The target is a bacterial four-helix bundle protein. The site in question brings together the end of its last helix, its N-terminal tail and a loop from the middle of the chain.

Target sequence: MNKIRSYRDLEVYQRSYKLSVIVCTKIVFKLPAEEKFDLVDQLRRSSKAIPRLIAEGFGKKHQKKGFQKYLDDALAEDNETVVSLCHVRDIYSGYVNKDSVQKIIEEYEIIGKQIYKLKQSWDKFC

The starting design is a three-helix minibinder of 63 residues: SEAAMAEMLARKGQRYLDEGNYDVAYELGDFVYQAGFDPDNPDISPEAQETLKRVLKVWEDRQ

All structures and binding effects here come from computation, and none has been measured. At the start, binder helices 1 and 2 gather around target W122 and F125, while helices 2 and 3 meet target M1. Each candidate is built from the running best and compared with it. Edits always refer to the binder.

Q: Gain, loss or no change from Q34E, G36E and L56Y?

A: A large predicted loss, with no reliable pose. In the starting design, Q34 grazes target L10, E11 and L118, the backbone of loop residue G36 hydrogen-bonds to target K61, and L56 rests against target M1. New acids near target E11 may be unwelcome, but the three edits cannot be separated.

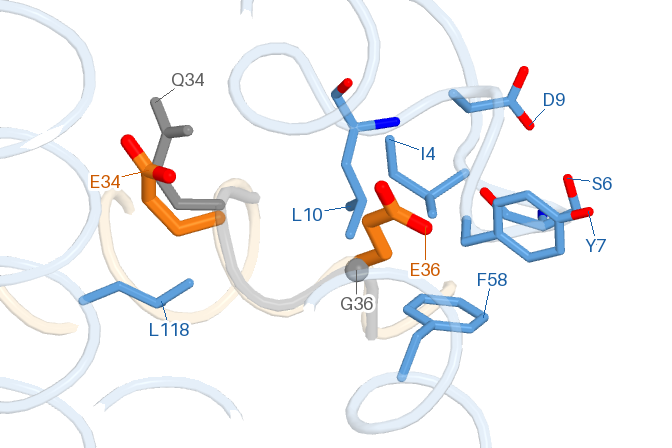
G36E and Q34E overlaid on the earlier pose near target I4, L10 and L118, with old side chains gray, new ones orange and target residues blue. Each close-up shows one of several predicted models, with close polar atoms joined by dashes; the description keeps to bonds found in a majority of the models.

Q: What's the binding verdict on L9F, F31T and W59M?

A: Unfavorable: weaker predicted binding, and the placement is uncertain. F31, on helix 2, had lain against target L118, S121, W122, F125 and C126, a patch that a small threonine probably cannot cover. The edits at L9, beside target F125, and W59, beside target M1, may also contribute.

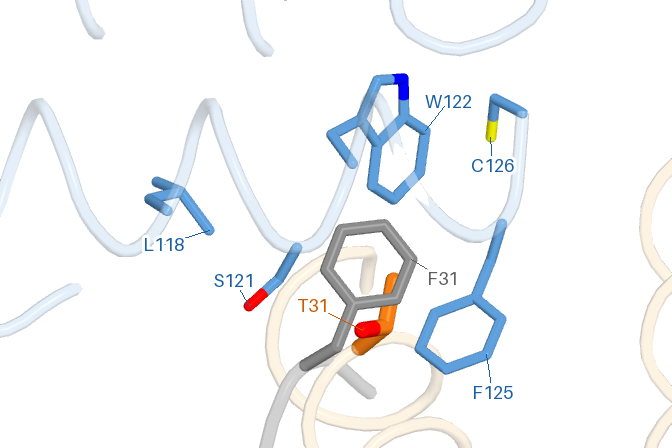
F31T beside target L118, S121, W122, F125 and C126.

Q: Would the L9N, V24E variant bind the target better or worse than the running best?

A: Better, by prediction, and both edits are carried forward. L9 on helix 1 and V24 on helix 2 had simply leaned on target F125. N9 keeps that contact and adds a hydrogen bond to the F125 backbone, while E24 forms a salt bridge with target K124.

Polar partners seem to suit this rim of the hydrophobic patch, though neither edit is tested alone. Elsewhere, binder Y33 gains a hydrogen bond to the backbone of target N2, and binder E2 loses its salt bridge to target K61.

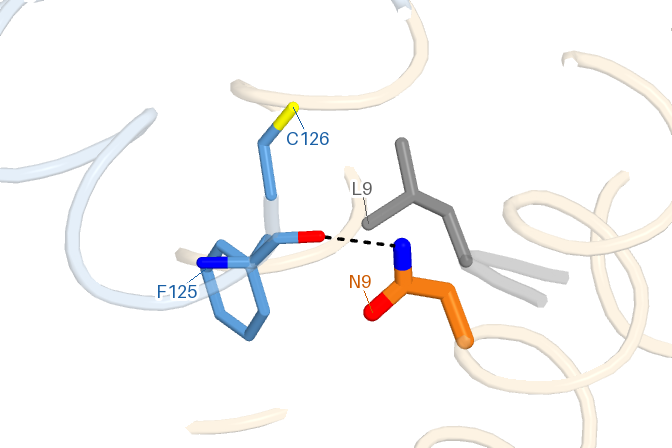
L9N next to target F125 and C126.

Q: Do N9L and Y33E make this binder a better binder?

A: No, a worse one in the model. Leucine still touches target F125, but its side chain cannot hydrogen-bond to the backbone. Y33 on helix 2 had covered target M1, N2 and I4, whereas glutamate only skims the tail, and the pose shifts. Either lost interaction could explain the decline.

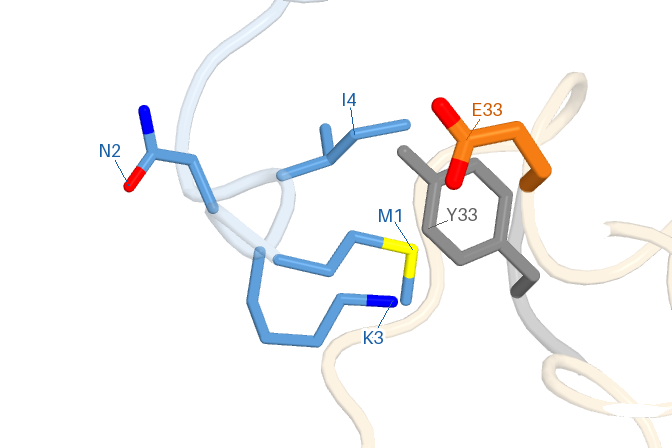
Y33E alongside target M1, N2, K3 and I4.

Q: What happens to binding in the E2F, K12R variant?

A: It is predicted to drop sharply. On helix 1, F2 adds target K61 to the H62 contact that glutamate made, and R12 reaches target F125 where lysine only brushed target K124. Binder Y33 loses touch with target N2, but the contacts do not explain so large a fall.

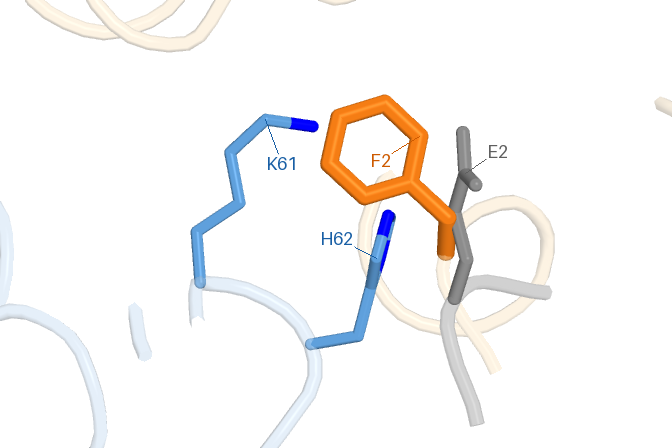
E2F near target K61 and H62.

Q: Gain, loss or no change from E27Q and A35L?

A: A large computed loss. Q27 on helix 2 stays against target F125 but lacks the charge for the salt bridge to target K124. A35 had nestled against target W122, while leucine meets target K3, I4 and R5 instead, and binder Y33 loses target M1 and I4. The larger side chain may not fit the old spot.

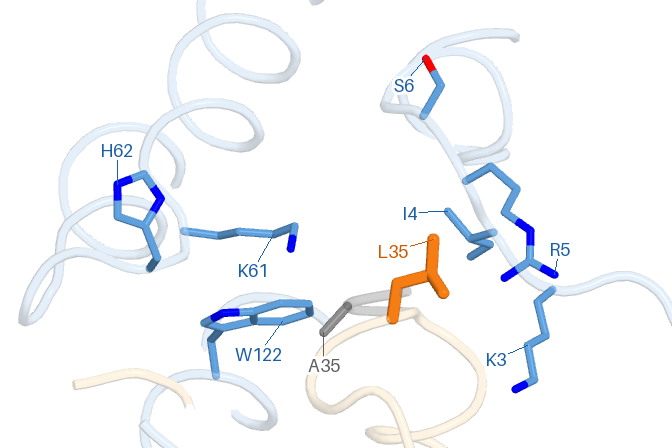
A35L with target K3, I4, R5, K61 and W122.

Q: What's the binding verdict on E24I, E27Y and Q34M?

A: Strongly unfavorable in the prediction, which finds no dependable pose. Both acids that paired with target K124 are gone, a plausible cause. Methionine also replaces Q34, which lay against target L118 and W122, and its share of the loss is unknown.

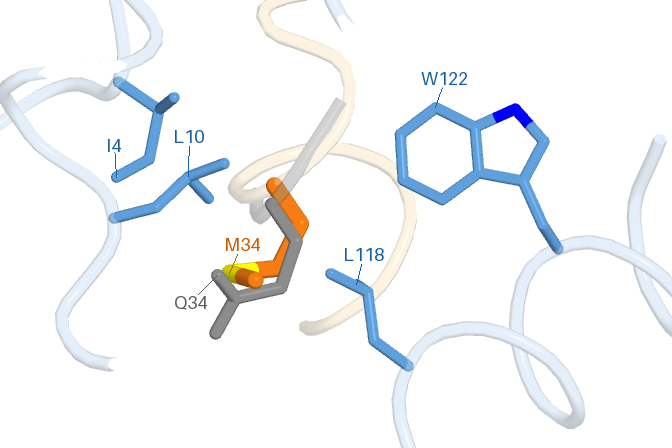
Q34M superimposed on the view of target I4, L10, L118 and W122.

Q: Would the F31M variant bind the target better or worse than the running best?

A: Much worse, according to the model, and here a single edit is responsible. Methionine still touches target W122 and F125, but trades C126 for S121, and binder Q34 and A35 stop packing against W122. A flexible chain apparently cannot replace the broad, rigid ring, even though both are hydrophobic.

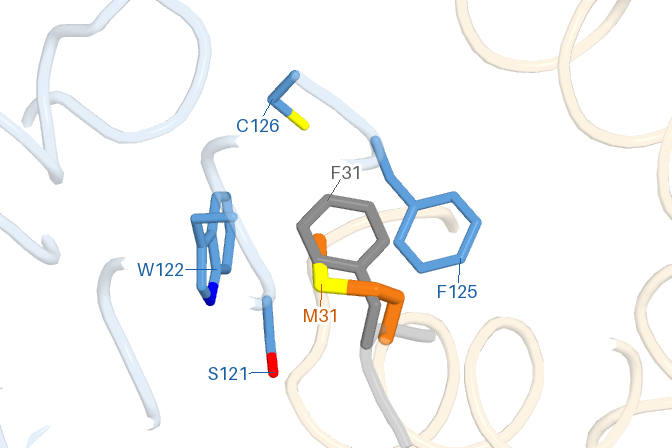
F31M among target S121, W122, F125 and C126.

Q: Do E2Q, E24N and E27K make this binder a better binder?

A: No, it is predicted to be worse. Q2 gains a hydrogen bond to target H62, but N24 hardly reaches the target and K27 retains only the contact with target F125. Losing the salt bridges to target K124 probably outweighs the new bond.

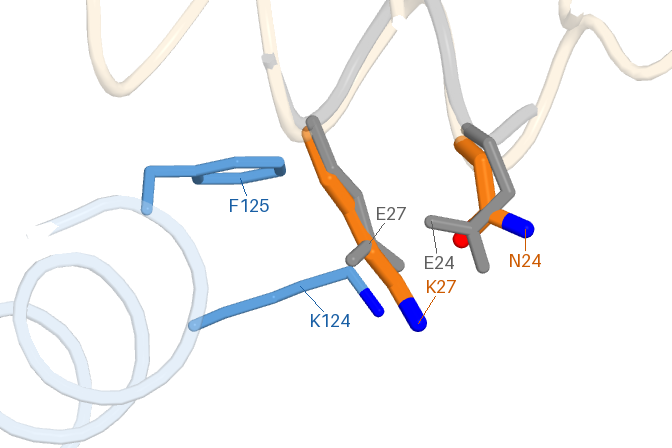
E27K and E24N beside target K124 and F125.

Q: What happens to binding in the N9L, F31L, G36D variant?

A: It likely falls a long way, and the modelled pose shifts. L9 gives up the hydrogen bond to target F125, and L31 no longer reaches target C126. D36, replacing a glycine that grazed target I4, pairs with target R5 but sits near the like charge of target D9. Binder Y33 also loses target M1 and N2, so the new salt bridge comes with several possible costs.

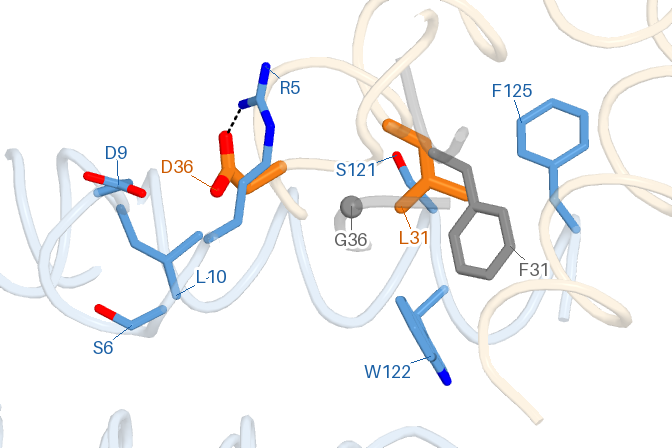
F31L and G36D with target R5, D9, W122 and F125.

Q: Gain, loss or no change from E27R, F31L and A35S?

A: A steep predicted loss, without a trustworthy pose. Arginine puts a positive charge where E27 paired with target K124, leucine removes the ring at 31, and serine adds polarity where A35 met target W122. Any of these could hurt.

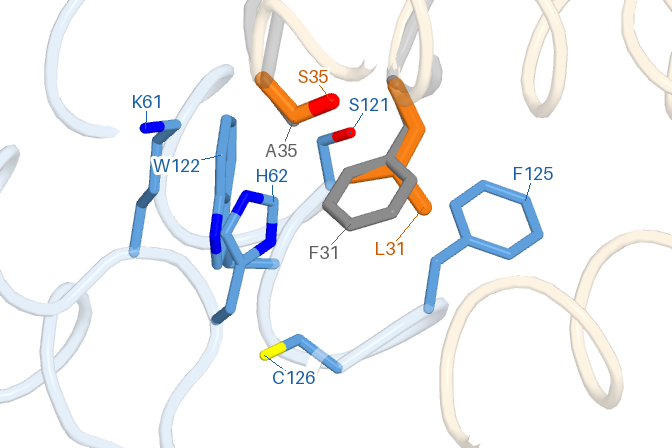
F31L and A35S overlaid on the earlier pose near target K61, W122 and F125.

Q: What's the binding verdict on A6Q?

A: Favorable: stronger predicted binding, so Q6 joins the running best. Neither alanine nor glutamine at this helix 1 position makes a lasting contact with the target, leaving the gain unexplained by the interface.

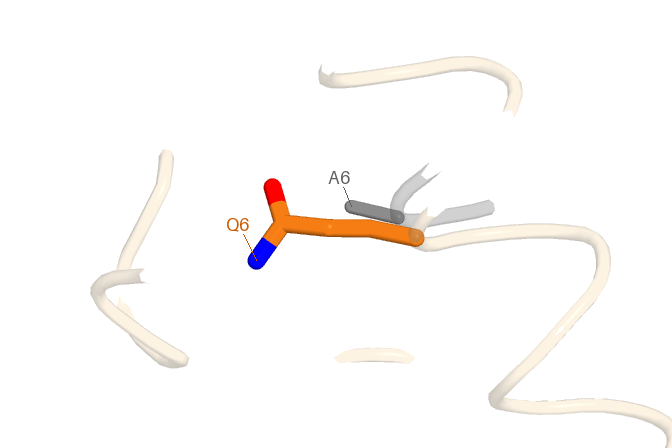
A6Q, with no target residue close enough to be drawn.

Q: Would the F31N, Y33M variant bind the target better or worse than the running best?

A: Far worse in the computation, with no convincing placement. The edits remove the ring facing target W122 and F125 along with the ring covering the target's N-terminal tail. Helix 2 plausibly loses its hold on both surfaces at once.

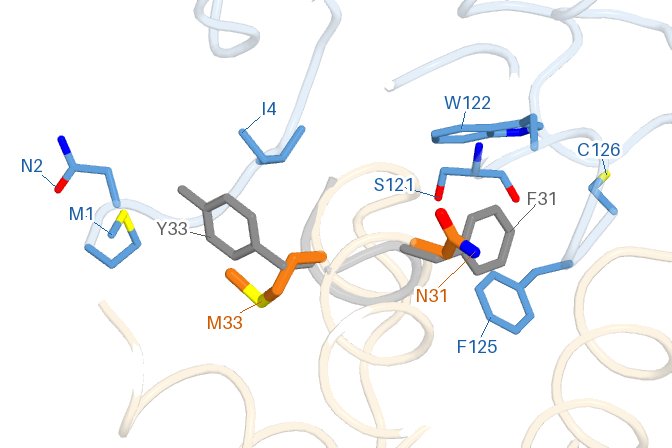
Y33M and F31N overlaid on the earlier pose near target M1, N2, I4, W122 and F125.

Q: Do E24K, E27K and F31H make this binder a better binder?

A: No, the prediction is much worse, and the pose is unresolved. Lysines replace the acidic partners of target K124 and would be expected to repel it. Histidine keeps a ring at 31, but a smaller, more polar one that may suit target W122 and F125 poorly.

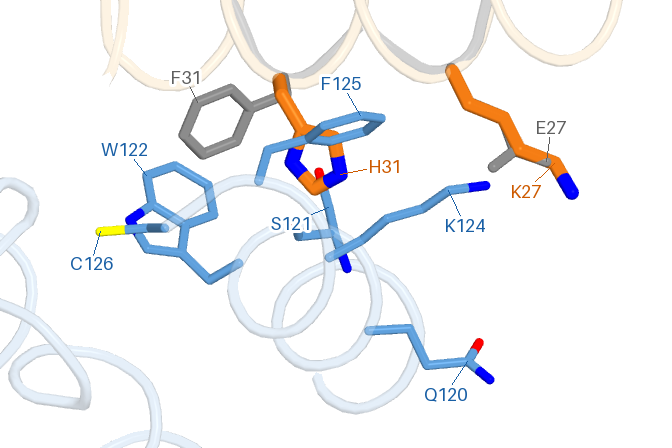
F31H and E27K overlaid on the earlier pose near target W122, K124 and F125.

Q: What happens to binding in the M5L, F31P variant?

A: It is expected to fall steeply, and no firm pose emerges. M5 on helix 1 had touched target H62 and C126, and leucine has a shorter reach. Proline removes the aromatic face at 31 and, lacking a backbone NH, may also distort helix 2.

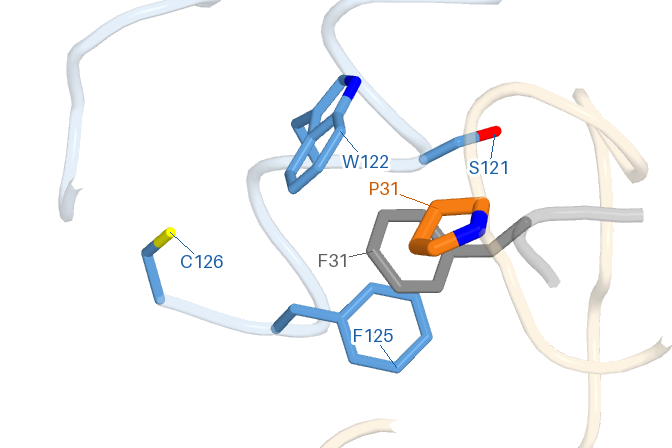
F31P by target S121, W122, F125 and C126.

Q: Gain, loss or no change from N9L, D23E and Q34E?

A: A large loss in the model. L9 again forfeits the hydrogen bond to target F125, while position 23 has no stable target contact before or after. E34 gives up glutamine's packing against target L118 and W122 and sits near target E11, where repulsion may add to the cost.

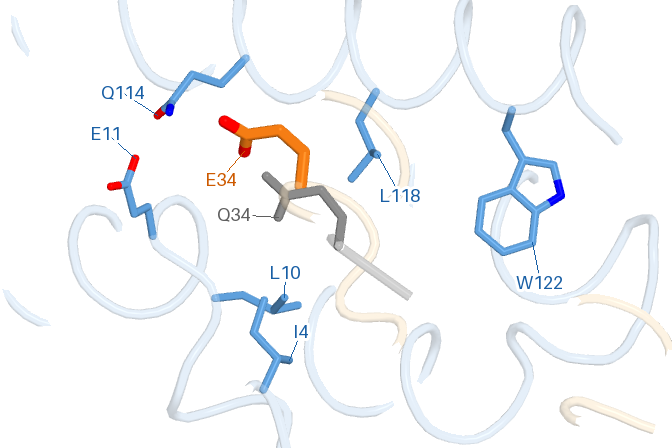
Q34E near target L10, E11, L118 and W122.

Q: What's the binding verdict on D30S and G36A?

A: Unfavorable: much weaker predicted binding. D30 on helix 2 only brushed target K117, and serine loses even that. A36 skims target R5 and K61, much as glycine skimmed I4 and K61. Such faint contacts explain little, though the loop may need glycine's backbone freedom, which would fit the losses in the G36E and G36D candidates too.

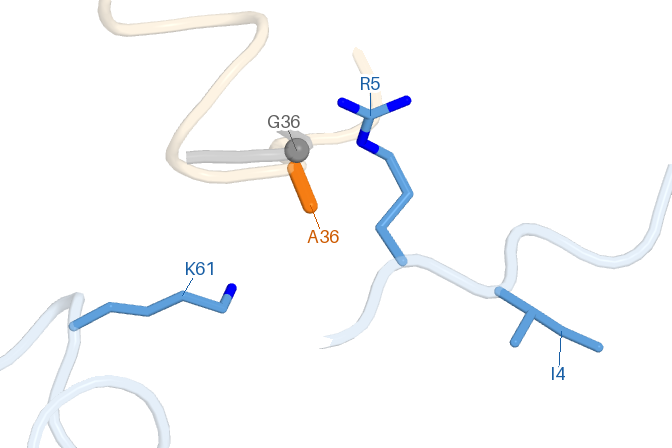
G36A near target I4, R5 and K61.

Q: Would the E2L, M5F, A35E variant bind the target better or worse than the running best?

A: Much worse by prediction, with no credible pose. A35 had touched target W122 and hydrogen-bonded through its backbone to target K61, and a long, charged glutamate may not fit there. The changes at E2 and M5, both beside target H62, prevent a clear attribution.

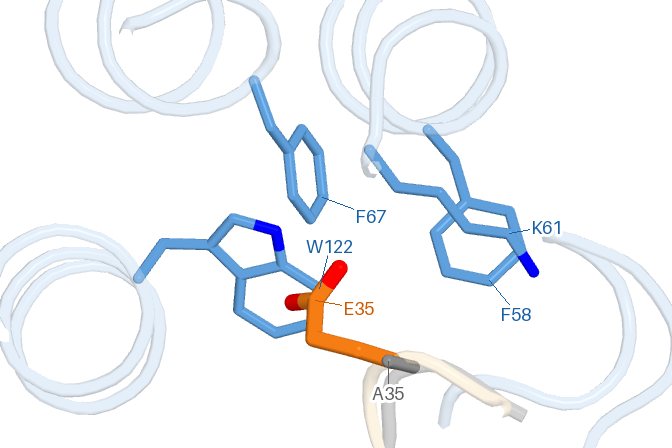
A35E overlaid on the earlier pose among target F58, K61, F67 and W122.

Q: Do F31Y, Q34K and W59Y make this binder a better binder?

A: Yes, in the prediction they do, and all three are kept. Y31 preserves the ring's contacts with target W122, F125 and C126. K34 lies against target L118 and W122 as glutamine did, and its positive charge may suit nearby target E11, although no salt bridge appears. On helix 3, Y59 keeps tryptophan's contact with target M1, which binder E60 now touches too. The gain belongs to the set, since no edit is isolated.

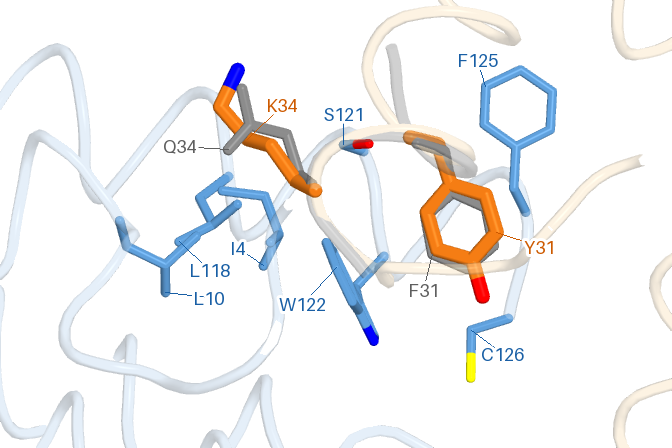
Q34K and F31Y with target L118, W122, F125 and C126.

That candidate is the overall best. It carries A6Q, L9N, V24E, F31Y, Q34K and W59Y, has a confidently modelled interface, and is predicted to bind far better than the starting design.

Final sequence: SEAAMQEMNARKGQRYLDEGNYDEAYELGDYVYKAGFDPDNPDISPEAQETLKRVLKVYEDRQ

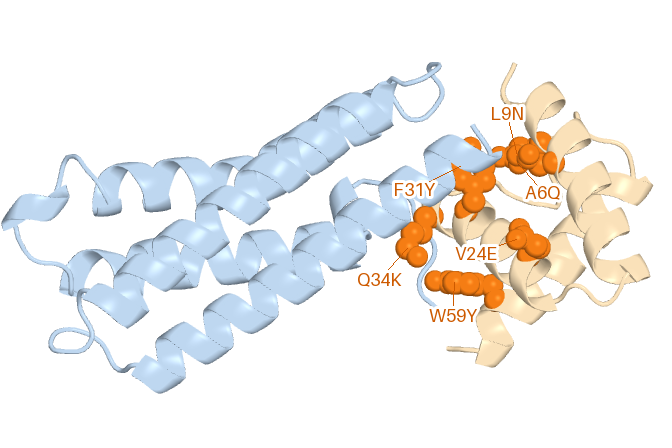
The final complex, with the target pale blue, the binder pale orange and the side chains that differ from the start shown as orange spheres.

So what does this target want? The predictions favor phenylalanine or tyrosine at binder position 31, against target W122, F125 and C126, supported by hydrophobic M5 and L28. Around that core they favor asparagine at 9 for the backbone of target F125, and glutamates at 24 and 27 for target K124. At the target's N-terminal tail, they favor tyrosine at 33 and an aromatic residue at 59. Lysine or glutamine at 34 suits target L118 and W122, followed by a small alanine at 35 and glycine at 36. Glutamine at 6 helps in the model for no visible reason.

The predictions argue against replacing the six-membered ring at 31, removing or reversing the charges facing target K124, placing an acid near target E11, and enlarging positions 35 or 36. Apart from F31M and A6Q, the evidence comes from combined edits, so most of these preferences remain inferences.